Designing a minibinder for a PAAR domain protein

The target is a PAAR domain-containing protein from Hafniaceae, possibly just one domain of it. Its binding site combines helices, strands and loops, with nonpolar patches among polar and charged residues.

Target sequence: MTTNKLPQMYTNELTPEILSNLDVSPFSDEALSTLSDDSMAIIQEQEAYIRAHPPIGIFRFAAEGSQTRGGGTVKIASSGVLINLKNGSSVQLAKVGDSVIYPDGTTTLISSGAGKEHRFGQVQAALVGSGLDNGDEIINTPQDSLLIIKRLGEAMPDDFLVELR

Starting binder, 84 residues: MSLVFNFNEIKINEEKFDEYFDEILDDILKDEDDEELKKEFRELGRKLLKSVFKKDKLDFEELKLLFKVIYIEYRDIRKRYKRR

The predicted pose of the binder on its target:
Amino acid sequence: MTTNKLPQMYTNELTPEILSNLDVSPFSDEALSTLSDDSMAIIQEQEAYIRAHPPIGIFRFAAEGSQTRGGGTVKIASSGVLINLKNGSSVQLAKVGDSVIYPDGTTTLISSGAGKEHRFGQVQAALVGSGLDNGDEIINTPQDSLLIIKRLGEAMPDDFLVELR
Amino acid sequence: MSLVFNFNEIKINEEKFDEYFDEILDDILKDEDDEELKKEFRELGRKLLKSVFKKDKLDFEELKLLFKVIYIEYRDIRKRYKRR
């Protein structure tokens, strides 16, 4: 069988493998040995913060090909941001207002997103977990390049994944 | 909450990436009064960003930390070299 392999899809599940890769230091031991005391102080403060506030959740960005709980697919994304997939194709990231199409040809729109802090232009980015106007929900994404970390003790923004009335 | 991105897999126009980078630099440089130093560091930072980072995924807080360290080391070297 050499055709029609399903694309790799990613969810908001925070696995031990993902967790082990999130807080890897950008500094080698060699680099650390050469830094000034002031530089070491800010690095140590950040490391202490990370230890006190470990990741407790992730939210991946939705894209063309993201699927919904009700069997829809994000068909037309409009962010202008492309992600290169491992299979050599590219997908565009999705935003609030982009359309989802169902097998019966009906459509709906993405209605919640990442809040004002994560926008494409003036429009919120769509996430795995974003709601749709018909009450459905995005449950996965084909891209593994872009996500948001939620850390223990950090407040959720008031507009994060909120359906507006 | 922190944004994590894979720099090598994203096709984003330079304007949008420049917006993210400028926000980081503005925060790093907020207490720096030397306008020429700030200009020099913004230019250095952009060159380093495009050529140096080999980590597959970057957290914006890690990126901010990395550039804060580079700023401190550059500022200290520049002060010694230019004699104030």

Every structure and binding outcome here is computed from modelled complexes, and none is measured. Each variant is compared with the baseline, the best design so far. Substitutions are always in the binder, and the residues they contact are the target's.

1. Are isoleucine 12 to valine, leucine 65 to methionine and glutamate 73 to lysine together predicted to improve binding? No, they make it worse. In the baseline, Ile12 touches the target's Val81, Leu65 sits against Phe27, Ile42, Ile43 and Gln46, and Glu73 hydrogen-bonds to Ser36 and Ser39. Lysine cannot accept hydrogen bonds as glutamate does, which may matter, but the variant has no reliable placement to inspect.

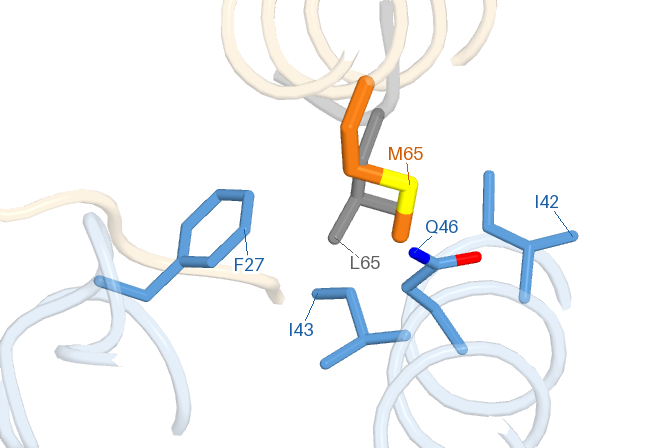
Leucine 65 to methionine, overlaid on the earlier pose near Phe27, Ile42, Ile43 and Gln46, with the old side chain gray, the new one orange and target residues blue. In every panel, a dashed line is a polar contact in that particular model; the text follows the consensus of the predictions, so the two can differ.

2. Does modelled binding survive phenylalanine 5 to tyrosine intact? No, it weakens. Phe5 rests on the target's Leu146, and with tyrosine the complex becomes uncertain. An added hydroxyl may be unwelcome beside this nonpolar side chain.

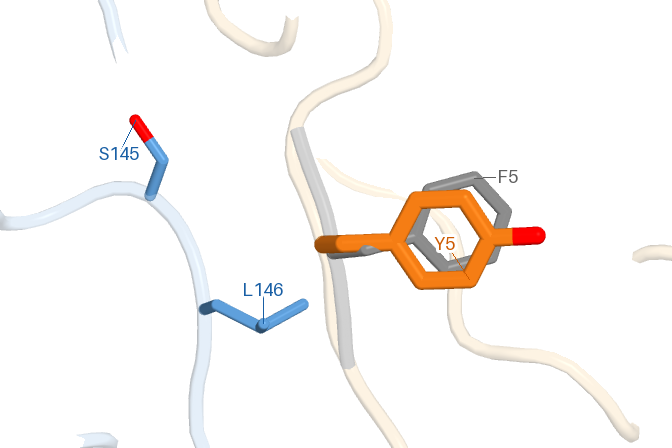
Phenylalanine 5 to tyrosine, beside the target's Ser145 and Leu146.

3. Would phenylalanine 5 to leucine, glutamate 61 to isoleucine, lysine 68 to arginine and arginine 75 to lysine be expected to raise or lower binding? Lower it, most likely. Phe5 leans on Leu146 and Lys68 on Ile42, while Glu61 and Arg75 only graze the target. No dependable pose emerges, and the four effects cannot be separated.

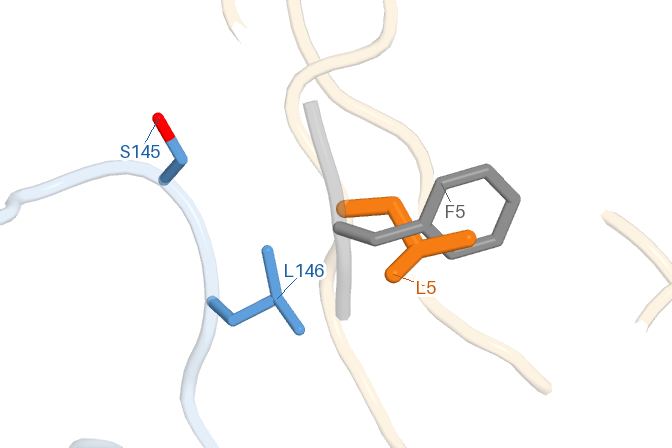
Phenylalanine 5 to leucine, beside the target's Ser145 and Leu146.

4. Suppose we change glutamate 62 to lysine: what happens to predicted binding? It increases. Glu62 hardly reaches the target's Asp23 and Val24, whereas Lys62 lies against Asp23 and Pro26 and hydrogen-bonds to Gln46. A positive charge probably suits the acidic Asp23 better, although binder Lys57 loses its salt bridge to Asp144. This variant becomes the baseline.

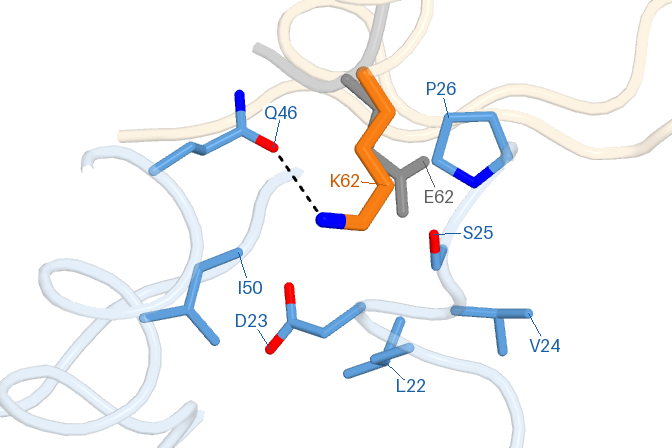
Glutamate 62 to lysine, near the target's Asp23, Val24, Pro26 and Gln46.

5. Would glutamate 9 to serine, valine 69 to alanine, glutamate 73 to glutamine and aspartate 76 to asparagine be a step backward in predicted binding? Yes, a large one, with no trustworthy pose. Glu9 bonds to the target's Asn84 and Ser145, and Val69 fits among Phe27, Leu35, Ser39 and Ile43. Alanine may underfill that space, and neutralizing the two acids near Ser36 could add to the loss.

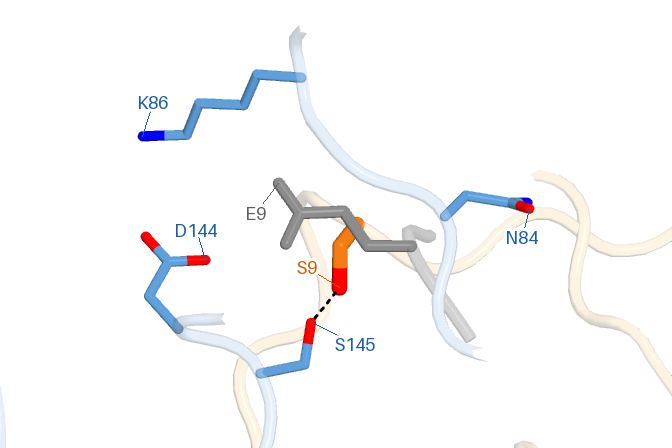
Glutamate 9 to serine, near the target's Asn84, Lys86, Asp144 and Ser145.

6. Do aspartate 59 to leucine, lysine 62 to serine and leucine 65 to alanine improve computed binding? No, they make it far worse, and the binder's position is unresolved. Leucine removes a negative charge near the target's Asp23. However, serine probably lacks the reach of Lys62, and alanine covers less of the Phe27 patch than Leu65.

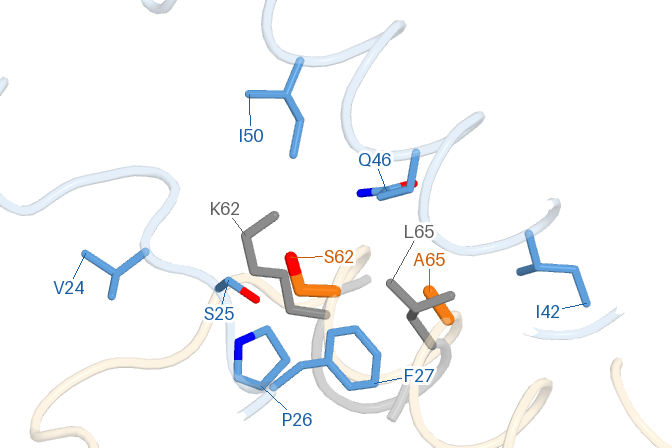
Lysine 62 to serine and leucine 65 to alanine, near the target's Pro26, Phe27, Ile42 and Gln46.

7. Does predicted binding withstand leucine 3 to aspartate, asparagine 6 to glutamate, glutamate 9 to arginine and leucine 65 to tryptophan? No, it weakens sharply, leaving no credible pose. Asn6 and Glu9 make backbone hydrogen bonds to the target's Ser145 and Asn84. Aspartate puts charge where Leu3 meets Phe61 and Leu146, and tryptophan may crowd the space Leu65 fills.

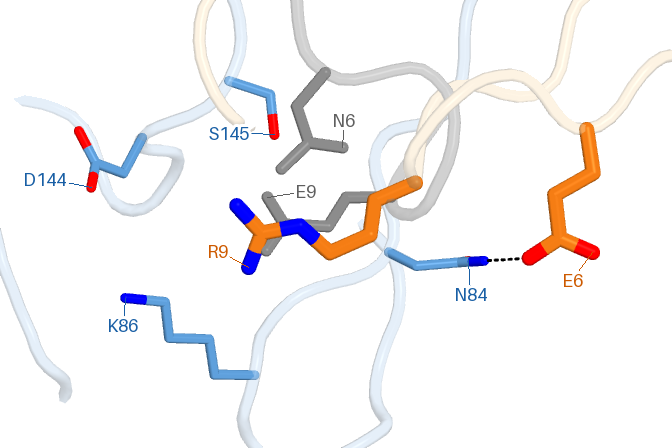
Glutamate 9 to arginine and asparagine 6 to glutamate, near the target's Asn84, Asp144 and Ser145.

8. Should glutamate 9 to alanine, glutamate 19 to lysine and lysine 55 to asparagine raise or lower binding? Raise it, the prediction says. Ala9 keeps the backbone bond to Asn84 but loses the bond to Ser145, and position 19 has no lasting contact either way. Asn55 hydrogen-bonds to the backbone of Val24 and Ser25, where Lys55 makes no stable contact in the baseline. That bonding may help, as may a new contact between binder Leu48 and the target's Phe27. All three substitutions carry forward.

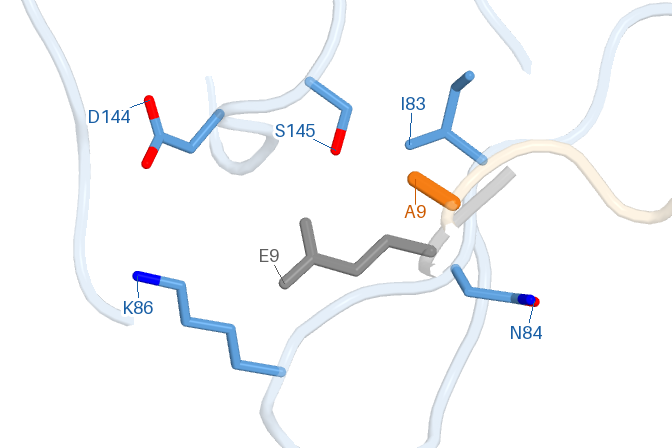
Glutamate 9 to alanine, near the target's Ile83, Asn84 and Ser145.

9. With leucine 3 to tryptophan, asparagine 8 to glutamate and glutamate 73 to alanine, what happens to modelled binding? It decreases greatly, and no clear pose remains. Leu3 touches the target's Phe61, and Asn8 only brushes Asn84. Alanine cannot make the side-chain bonds of Glu73 to Ser36 and Ser39, a plausible but unisolated cause.

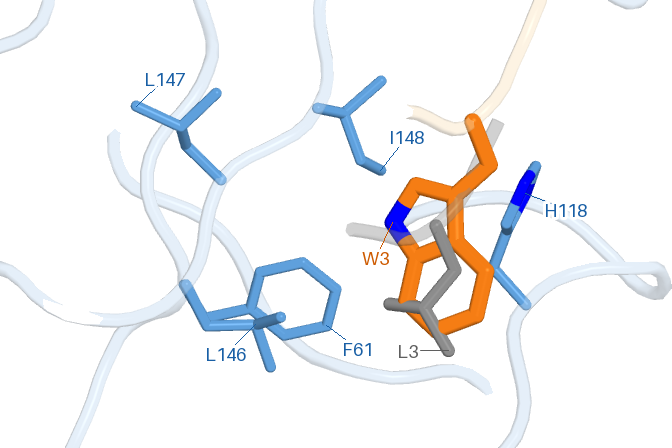
Leucine 3 to tryptophan, near the target's Phe61, His118 and Leu146.

10. Would lysine 57 to arginine, lysine 62 to isoleucine and glutamate 73 to aspartate set predicted binding back? Yes, severely, with the pose left in doubt. In this baseline, Lys57 forms a salt bridge with Asp144 and Lys62 bonds to the backbone of Leu22 and Val24. Isoleucine has no side-chain donor, and aspartate may be too short for the serines Glu73 reaches.

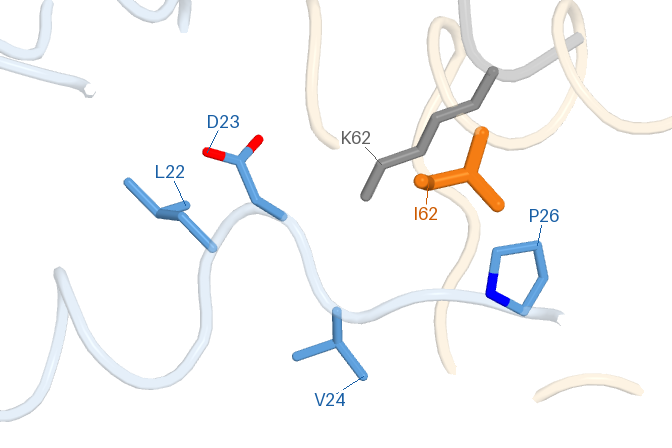
Lysine 62 to isoleucine, near the target's Leu22, Asp23, Val24 and Pro26.

11. Are leucine 3 to isoleucine, asparagine 8 to lysine, leucine 44 to glutamine and isoleucine 72 to serine expected to improve binding? Yes, greatly, and the binder shifts on the target. Gln44 hydrogen-bonds to Thr34, where leucine has no steady partner. Ser72 trades the packing of isoleucine on Asp38, Ser39 and Ile42 for a hydrogen bond and close contact with Ser39. Ile3 lets go of Phe61, and Lys8 only skims Arg119.

Elsewhere, binder Lys47, Leu48 and Ser51 gain contacts with Thr34, Leu35 and Ser28, while Met1 leaves the target strand around Ile149. Polar side chains plausibly suit this hydroxyl-rich edge, though no substitution earns the credit alone. All four enter the baseline.

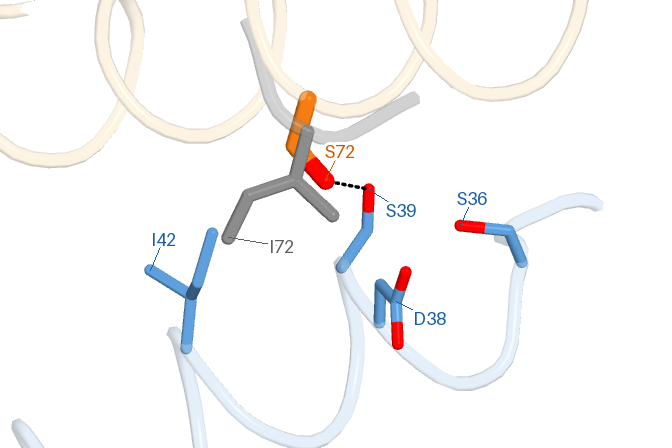
Isoleucine 72 to serine, with the old binder overlaid on the new pose, near the target's Ser36, Asp38, Ser39 and Ile42.

12. Does computed binding survive lysine 16 to aspartate, phenylalanine 60 to glutamate and aspartate 76 to serine intact? No, it weakens greatly. Phe60 rests on the target's His118 and makes a backbone bond to Leu147, and Glu60 keeps neither. Ser76 loosens the contact with Ser36, while position 16 stays unengaged. The binder shifts, and Gln44 loses Thr34.

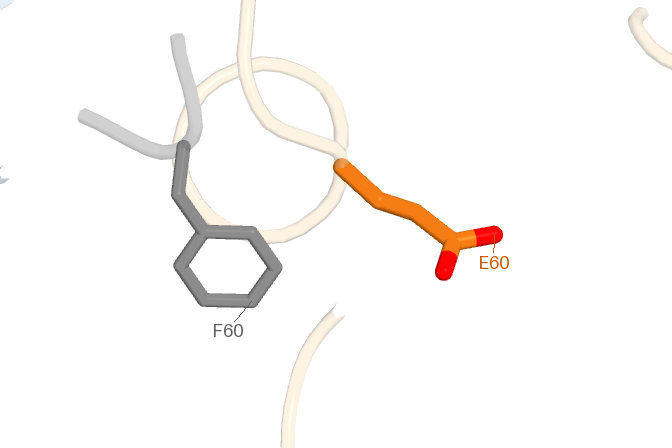
Phenylalanine 60 to glutamate, with the old binder overlaid on the new pose and no target residue near enough to draw.

13. Would phenylalanine 5 to methionine, isoleucine 12 to arginine, serine 51 to glutamate and glutamate 61 to aspartate be expected to raise or lower binding? Lower it, most likely by a lot. The binder shifts and Met5 gains Leu146, but Arg12 loses Ile83, and Glu51 loses the hydrogen bonds to Pro26 and Ser28. Asp61, perhaps too short, gives up the salt bridge to Arg151.

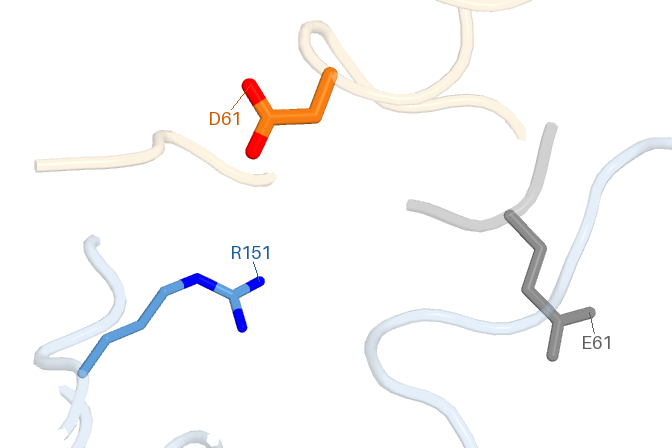
Glutamate 61 to aspartate, with the old binder overlaid on the new pose, beside the target's Arg151.

14. Suppose we introduce lysine 47 to leucine, aspartate 56 to glutamate and lysine 68 to arginine: how does predicted binding respond? It falls steeply, with no settled pose. Lys47 lies along the target's Ala31 and Thr34, Asp56 makes a backbone hydrogen bond with Ser145, and Lys68 scarcely meets Ile42. Leucine is the least conservative change, but the cause is not isolated.

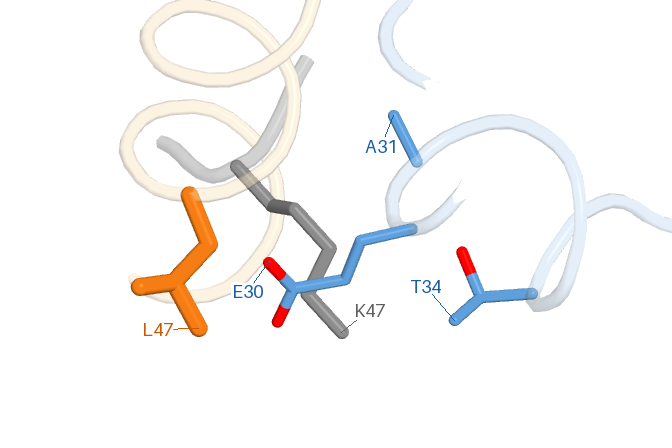
Lysine 47 to leucine, overlaid on the earlier pose near the target's Glu30, Ala31 and Thr34.

15. Would aspartate 76 to valine be a step backward? Yes, modelled binding worsens. Both side chains sit against the target's Ser36, so the contacts do not explain the loss.

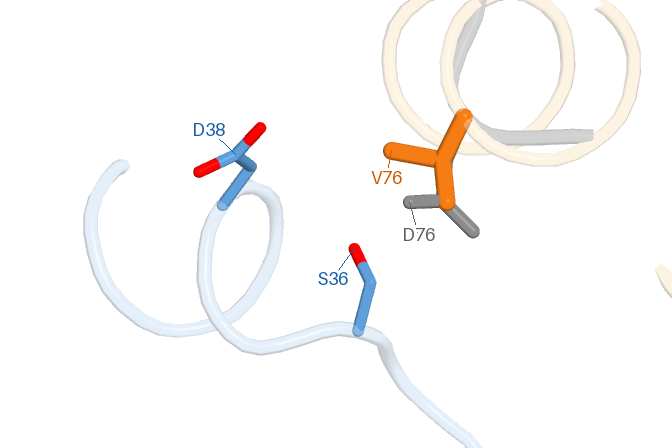
Aspartate 76 to valine, with the old binder overlaid on the new pose, near the target's Ser36 and Asp38.

16. Does phenylalanine 60 to glutamate alone improve predicted binding? No, it makes it far worse, and no convincing complex forms. This substitution is therefore enough to cause a loss like that of variant 12. Glutamate removes the ring that lies on His118 and probably brings an unfavorable charge near Glu117.

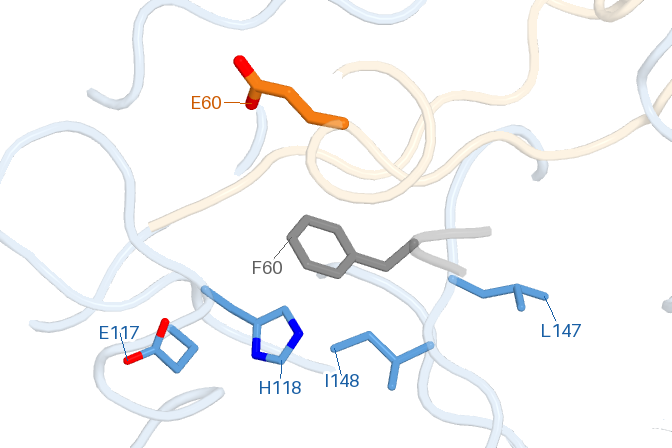
Phenylalanine 60 to glutamate, overlaid on the earlier pose near the target's Glu117, His118, Leu147 and Ile148.

17. Does modelled binding come through lysine 47 to phenylalanine intact? No, it weakens greatly, and the placement becomes unreliable. Lysine's flexible chain lies on Ala31 and Thr34, with the target's Glu30 nearby. A charged, pliable side chain may suit this spot better than a nonpolar one, which also fits the leucine in variant 14.

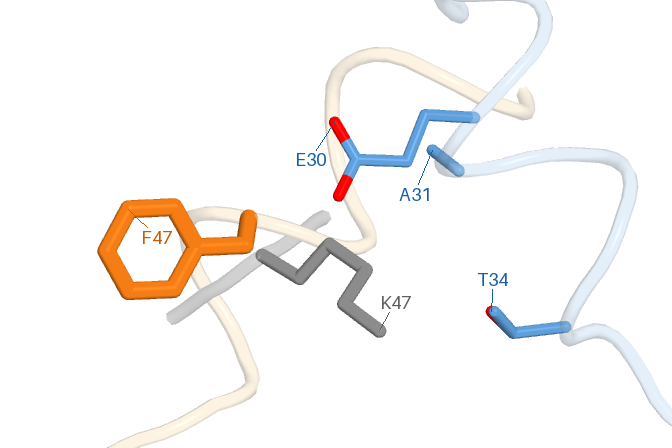
Lysine 47 to phenylalanine, overlaid on the earlier pose near the target's Glu30, Ala31 and Thr34.

The best design is variant 11, which also carries the substitutions from variants 4 and 8. It is predicted to bind far better than the start, with a confidently modelled interface.

Final binder: MSIVFNFKAIKINEEKFDKYFDEILDDILKDEDDEELKKEFREQGRKLLKSVFKNDKLDFEKLKLLFKVIYSEYRDIRKRYKRR

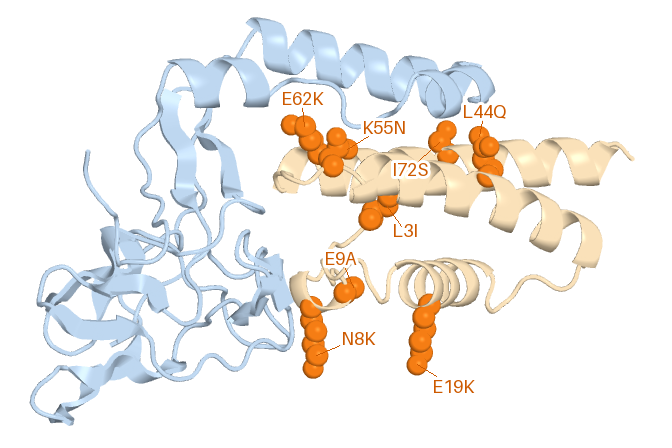
The whole final complex, with the target pale blue, the binder pale orange and side chains that differ from the start as orange spheres.

The predictions favor a nonpolar center, with binder Leu48, Val52, Leu65 and Val69 covering the target's Phe27 and its neighbors. Beside it, binder Leu58 and Phe60 pair through their backbones with the target around Ser145 and Leu147, and the Phe60 ring rests on His118. Binder Phe7 and Ile12 add packing on Phe120, Leu146 and Ile83.

Around the edge, the favored design uses hydrogen-bonding side chains: binder Gln44 for Thr34, Ser51 for Ser28, Asn55 for the Pro26 backbone, and Ser72 and Glu73 for Ser39, with Glu73 also reaching Ser36. Binder Lys57, Glu61 and Lys79 meet opposite charges at Asp144, Arg151 and Asp38.

Single substitutions give the firmest guidance: the predictions favor lysine over glutamate at binder position 62, and disfavor Glu60, Phe47, Val76 and, in the starting design, Tyr5. Replacing Leu65, Val69 or Glu73 also looks risky, though that evidence comes only from combined changes.